# Minibinder changes against an actinomycete DUF4265 domain

The starting design is an 89-residue minibinder that rests its second and third helices on a DUF4265 domain-containing protein from Actinomycetes.

Target sequence: MHREPVWRSQSDFIIATSIDGADTDVVTEQLWAKRIDDRHFELCCIPFFAHDLALGDLVQVDSAYMVEQVAKPSGRYVFRAFFDSLMLRTQEKVVQGLSTLGALLEWSSQSLVAIDARDVEHANELAEYLAQCESRGLLLYETGKARTA

Starting design: MDLERLREILEKLADALVAAASGEISNMELILRVNALIAIADKEEFDVIHDVYVEHSEFAEYMAANGLGTPEAYREEGKALVEKYLRLQ

Helix 2 lies against the target's Phe13, Ile14, Ala64 and Tyr65. Helix 3 covers target Trp32 and forms salt bridges with target Arg3 and Arg8.

Nothing here is measured in the lab: structures and outcomes alike are computed. Each candidate is built on and compared with the incumbent, the best design so far. Changes always refer to the binder.

## p.Ala39Leu/p.His50Met

Predicted binding strength for p.Ala39Leu/p.His50Met is much higher than for the incumbent. On helix 2, Leu39 reaches target Phe13, where alanine makes no steady contact. On helix 3, Met50 gives up histidine's contacts with target Arg8, including a hydrogen bond, keeps Trp32 and adds Ile14. Better nonpolar packing is a plausible cause, though neither change can be credited alone. Both carry forward.

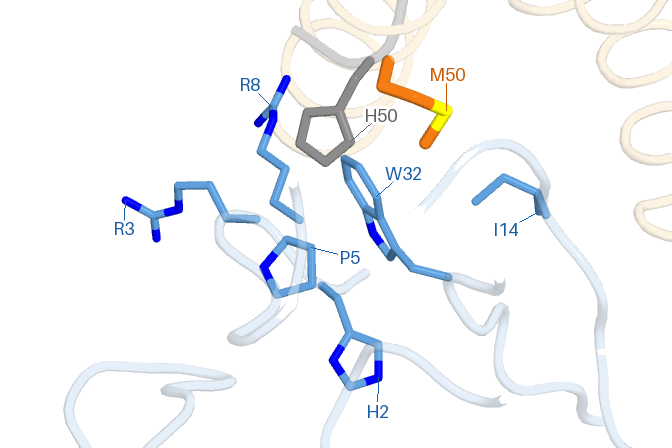
p.His50Met near target Arg8, Ile14 and Trp32, with the old side chain gray, the new one orange and target residues blue. Here and below, any dashes link polar atoms that lie close in one sampled model; the text follows the consensus of the predictions, so the two can differ.

## p.Asp51Gln

The predicted verdict on p.Asp51Gln is strongly detrimental. Asp51, on helix 3, forms a salt bridge with target Arg8, which neutral glutamine only grazes. Binder Lys43 also loses its hydrogen bond to that arginine's backbone. The negative charge probably helps secure this region, and Asp51 stays.

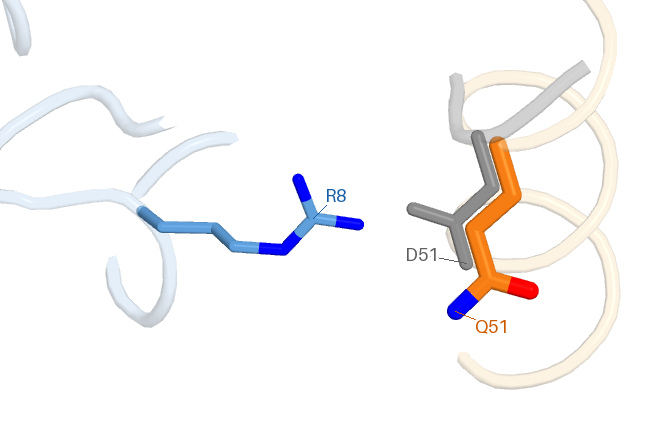
p.Asp51Gln beside target Arg8.

## p.Lys43Trp/p.Phe46Arg

With p.Lys43Trp/p.Phe46Arg, modelled association deteriorates sharply. Tryptophan loses the hydrogen bonds that Lys43, on helix 3, donates to the backbone of target Arg8 and Ser11. One turn along, Arg46 gains a salt bridge to target Asp12 but abandons phenylalanine's packing on Ser11, Phe13 and Trp32. The new charge pair apparently cannot cover these losses, and both changes are dropped.

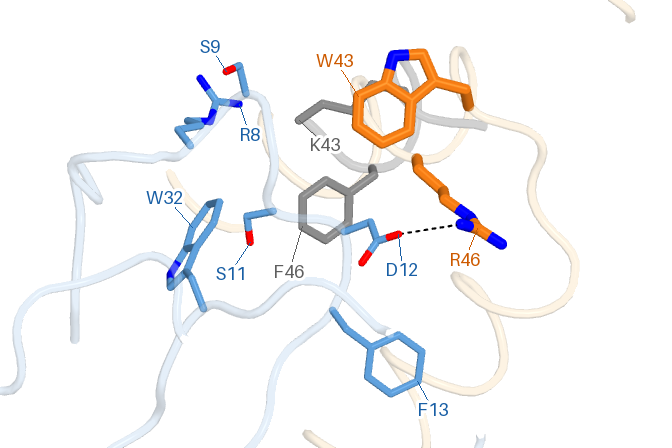
p.Lys43Trp/p.Phe46Arg with target Arg8, Ser11, Asp12 and Trp32.

## p.Lys43Arg

The change p.Lys43Arg greatly improves predicted affinity. Like lysine, arginine hydrogen-bonds to the backbone of target Arg8 and Ser11, though its charge sits close to Arg8's own. Its flat guanidinium group may fit those carbonyls better, but the contacts alone do not explain so large a gain. Arg43 joins the incumbent.

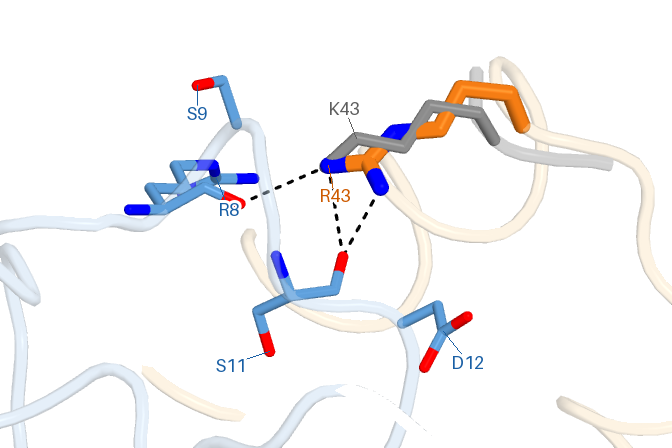
p.Lys43Arg beside target Arg8, Ser9 and Ser11.

## p.Arg43Lys/p.Phe46Tyr

Computed binding strength for p.Arg43Lys/p.Phe46Tyr falls far below the incumbent's. The restored lysine makes none of the backbone hydrogen bonds this time. Tyr46 gains a hydrogen bond to target Ser11 but leaves Trp32, and binder Asp47 loses its salt bridge to target Arg8. Giving up Arg43 could account for much of the drop, so tyrosine's share is unclear. Neither is kept.

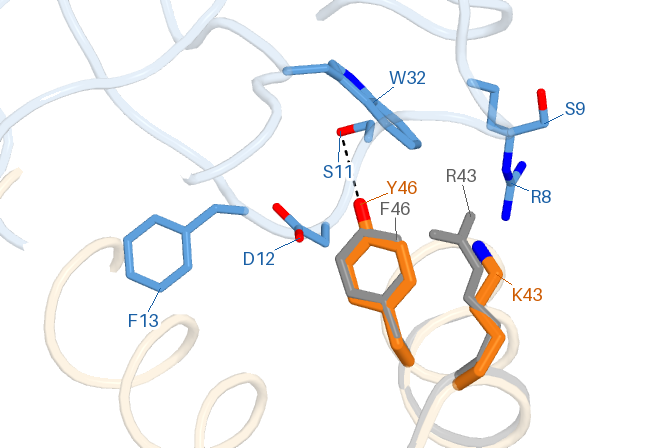
p.Arg43Lys/p.Phe46Tyr with target Arg8, Ser11, Asp12 and Trp32.

## p.Phe46Leu/p.Glu58Asp

In the prediction, p.Phe46Leu/p.Glu58Asp is detrimental. Leucine holds on to target Asp12 but misses Ser11 and Trp32. Further along helix 3, Asp58 loses glutamate's salt bridge to target Arg3. Both replacements are smaller, so insufficient reach may be the problem at either site. The incumbent stands.

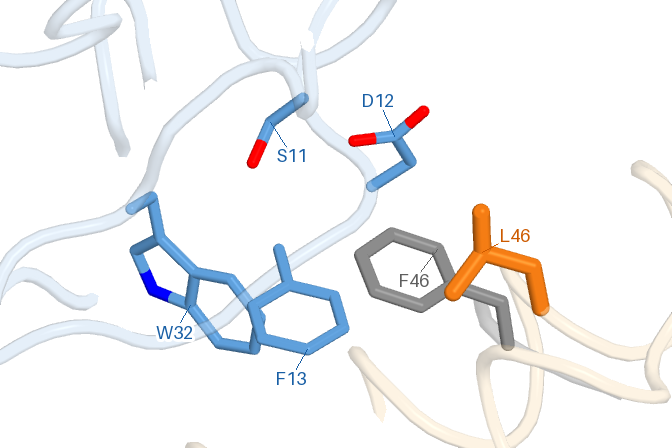
p.Phe46Leu near target Ser11, Asp12 and Trp32.

## p.Val54Glu

With p.Val54Glu, association is predicted to deteriorate greatly. Glutamate packs on target Met1 and Arg3 as valine does from helix 3, without forming a salt bridge. The similar contacts leave the drop unexplained, although partly burying an unpaired charge could be costly. Val54 stays.

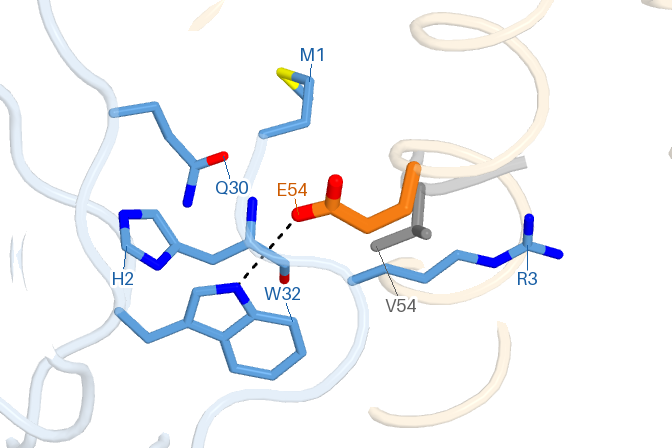
p.Val54Glu beside target Met1 and Arg3.

## p.Asn35Ile/p.Ile38Phe/p.Ser57Met

The combination p.Asn35Ile/p.Ile38Phe/p.Ser57Met severely weakens predicted affinity. The model cannot place this binder reliably, so its new contacts are unknown. In the incumbent, Asn35 on helix 2 hydrogen-bonds to the backbone of target Ile14, which an isoleucine side chain cannot do. Bulkier residues at 38 and 57 might also crowd their respective target partners, Phe13 and Met1. All three are discarded.

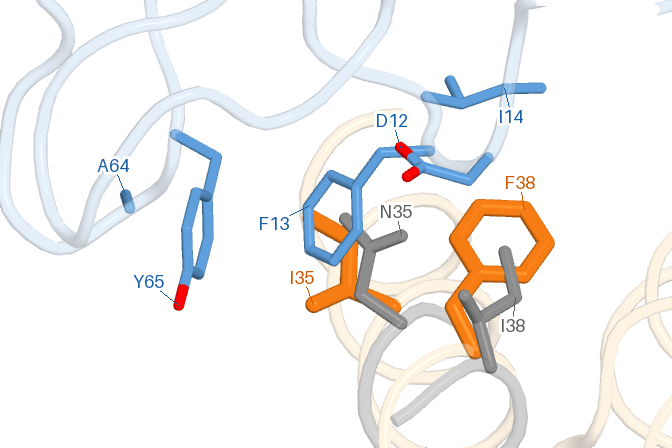
p.Asn35Ile and p.Ile38Phe near target Phe13, Ile14 and Tyr65.

## p.Arg43Ala/p.Phe46Met

Expected binding strength for p.Arg43Ala/p.Phe46Met is far lower than the incumbent's. Alanine makes no steady contact where arginine bonds to the target backbone. Methionine, like leucine before it, retains only target Asp12, suggesting that nonpolar character cannot replace the phenyl ring's shape. Either loss may contribute, and neither change is retained.

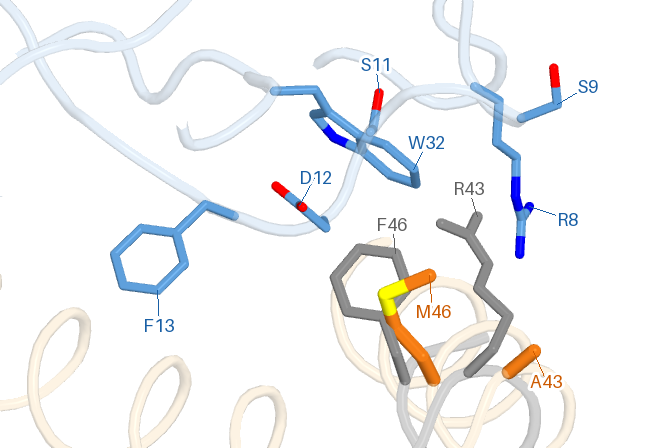
p.Arg43Ala/p.Phe46Met with target Arg8, Ser11, Asp12 and Trp32.

## p.Met28Ile/p.Arg43Asn

The computed verdict on p.Met28Ile/p.Arg43Asn is heavily detrimental. Met28, on helix 2, packs on target Met66, which the shorter isoleucine merely brushes. Asparagine can donate hydrogen bonds but makes none of Arg43's, presumably because it falls short of the target backbone. The incumbent remains.

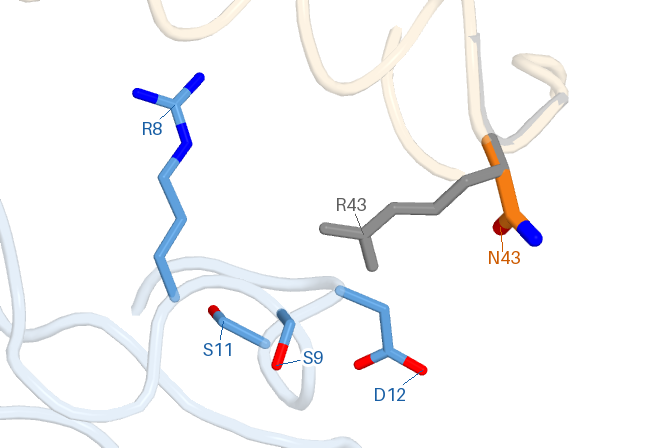
p.Arg43Asn near target Arg8, Ser9 and Ser11.

## p.Ile38Asn

With p.Ile38Asn, modelled association seems to hold. Isoleucine's packing on target Phe13 gives way to glancing contact with Asp12, Phe13 and Ile14. Meanwhile binder Leu39 reaches target Arg35, and binder Arg43 bonds to the backbone of target Ser9. Either the old packing matters little or these gains offset it. The change is not adopted here.

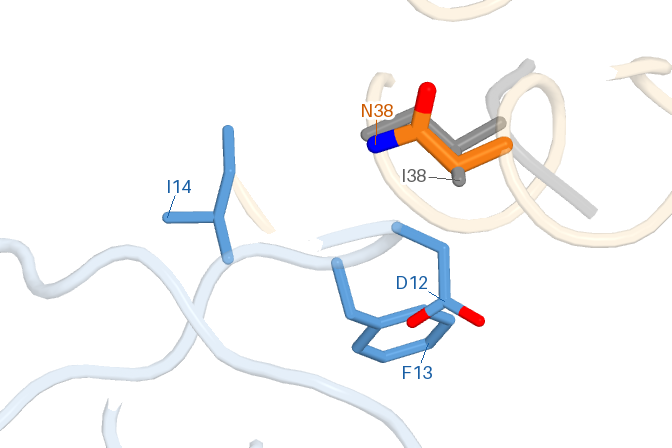
p.Ile38Asn beside target Asp12, Phe13 and Ile14.

## p.Arg43Asn/p.Tyr53Phe

The pair p.Arg43Asn/p.Tyr53Phe greatly weakens computed affinity. On helix 3, Phe53 keeps tyrosine's contact with target Met1 and adds Gln30, while Asn43 again has no steady partner. Losing arginine's backbone bonds is the likelier cause, given the earlier results at 43, but phenylalanine is untested alone. Both are set aside.

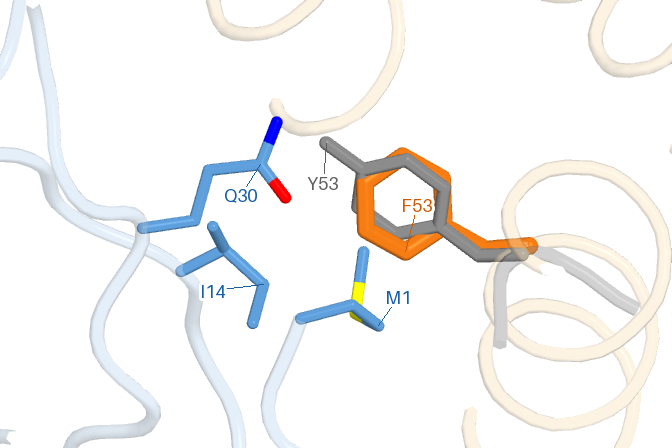
p.Tyr53Phe near target Met1, Ile14 and Gln30.

## p.Asn27Ile/p.Val34Thr/p.Ile38Asn

Predicted binding strength for p.Asn27Ile/p.Val34Thr/p.Ile38Asn is higher than for the incumbent. Two helix 2 positions without steady contacts now engage target strands: Ile27 packs on Thr28 and Gln30, and Thr34 on Ile14. Asn38 again sits loosely. Since it is neutral alone, the gain probably comes from the added packing at 27, 34 or both. All three carry forward.

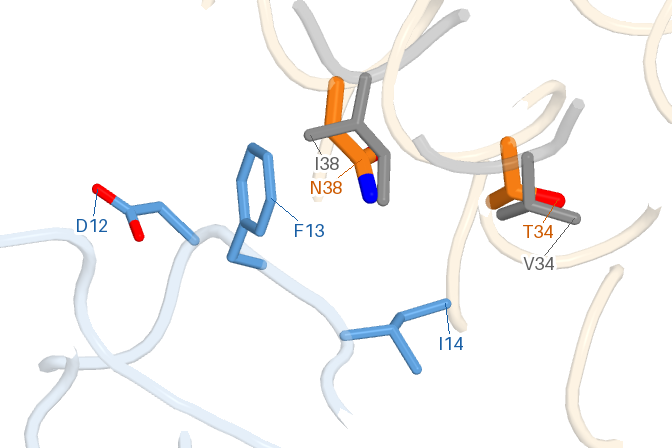
p.Val34Thr and p.Ile38Asn with target Asp12, Phe13 and Ile14.

## p.Ile31Met/p.Val54Glu

The model judges p.Ile31Met/p.Val54Glu detrimental. On helix 2, Met31 keeps isoleucine's contacts with target Ile14 and Tyr65 and extends to Ile15 and Ala16. Glu54 shifts from target Arg3 to Met1 and Trp32, still without a salt bridge, and binder Arg43 loses its bond to the target's Arg8 backbone. Glutamate's earlier result makes it the main suspect, leaving methionine's value uncertain. Neither is kept.

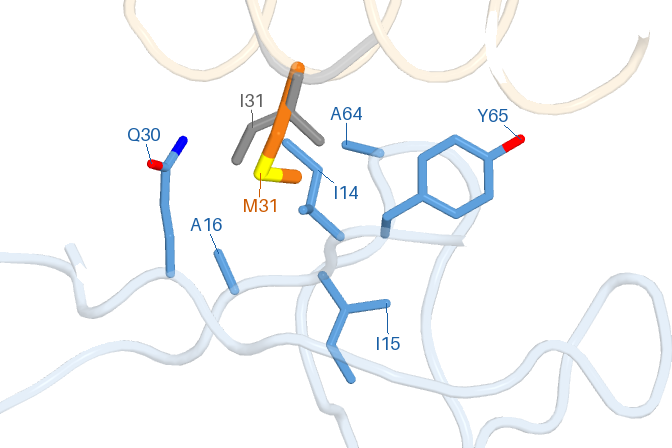
p.Ile31Met among target Ile14, Ile15, Ala16 and Tyr65.

## p.Ile27Val/p.Asn35Val/p.Met50Leu

With p.Ile27Val/p.Asn35Val/p.Met50Leu, predicted association deteriorates drastically, and no dependable binding arrangement emerges. Valine shortens the side chain facing target Thr28 and Gln30, and leucine reshapes the one covering Ile14 and Trp32. Val35 cannot make asparagine's hydrogen bond to the target backbone. Both candidates lacking Asn35 lose a reliable placement, which implicates it without isolating it. The incumbent stands.

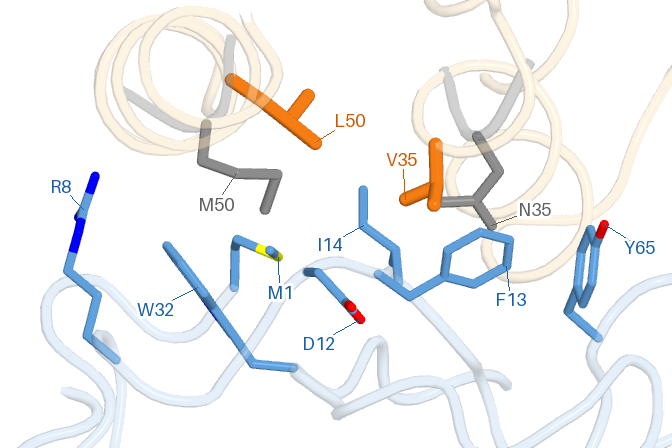
p.Asn35Val and p.Met50Leu near target Phe13, Ile14, Trp32 and Tyr65, with the candidate overlaid on the earlier design's pose.

## p.Val54Ile

The change p.Val54Ile leaves predicted affinity about as it is. Isoleucine keeps valine's contact with target Arg3 and adds Met1 and Trp32. The site appears to tolerate a slightly larger nonpolar residue without rewarding the extra contact. Val54 stays.

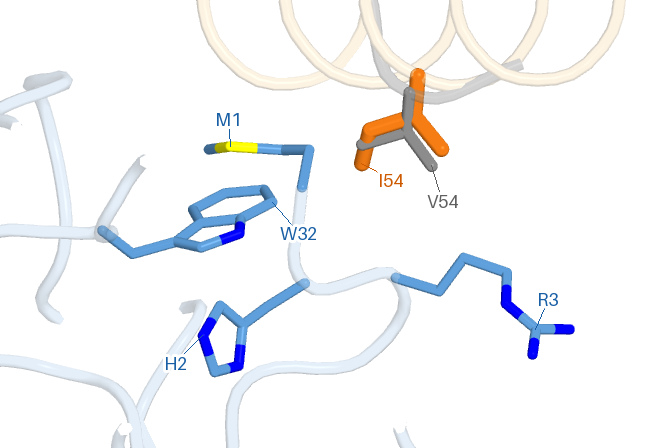
p.Val54Ile with target Met1, Arg3 and Trp32.

## The final design

The best design carries p.Asn27Ile/p.Val34Thr/p.Ile38Asn/p.Ala39Leu/p.Lys43Arg/p.His50Met. It has a confidently modelled interface and is predicted to bind far better than the starting design.

Final sequence: MDLERLREILEKLADALVAAASGEISIMELILRTNALNLIADREEFDVIMDVYVEHSEFAEYMAANGLGTPEAYREEGKALVEKYLRLQ

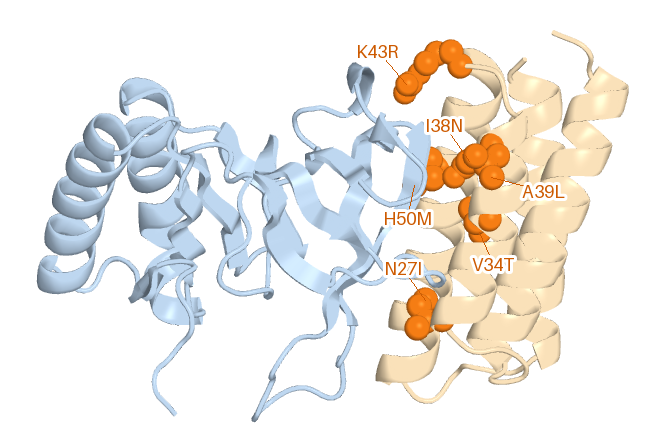
The final complex, with the target pale blue, the binder pale orange and side chains that differ from the start as orange spheres.

## What this target wants

The predictions favor nonpolar coverage of the target's strands, with binder Leu39 on Phe13, Met50 on Ile14 and Trp32, and Ile27 on Thr28 and Gln30, alongside Thr34 on Ile14. At binder position 46 they favor phenylalanine, as every replacement tried loses target Trp32. The evidence for all these positions comes from combined changes.

The clearest polar preferences are binder Arg43, bonding to the backbone of target Arg8, Ser9 and Ser11, and binder Asp51, pairing with target Arg8. Less directly, the predictions support keeping Asn35 for the target's Ile14 backbone and Glu58 for its Arg3.

Binder position 38 accepts isoleucine or asparagine, and 54 accepts valine or isoleucine. The choices to avoid, as predicted, are glutamate at 54, loss of the charge at 51, and probably short side chains at 43 or nonpolar ones at 35.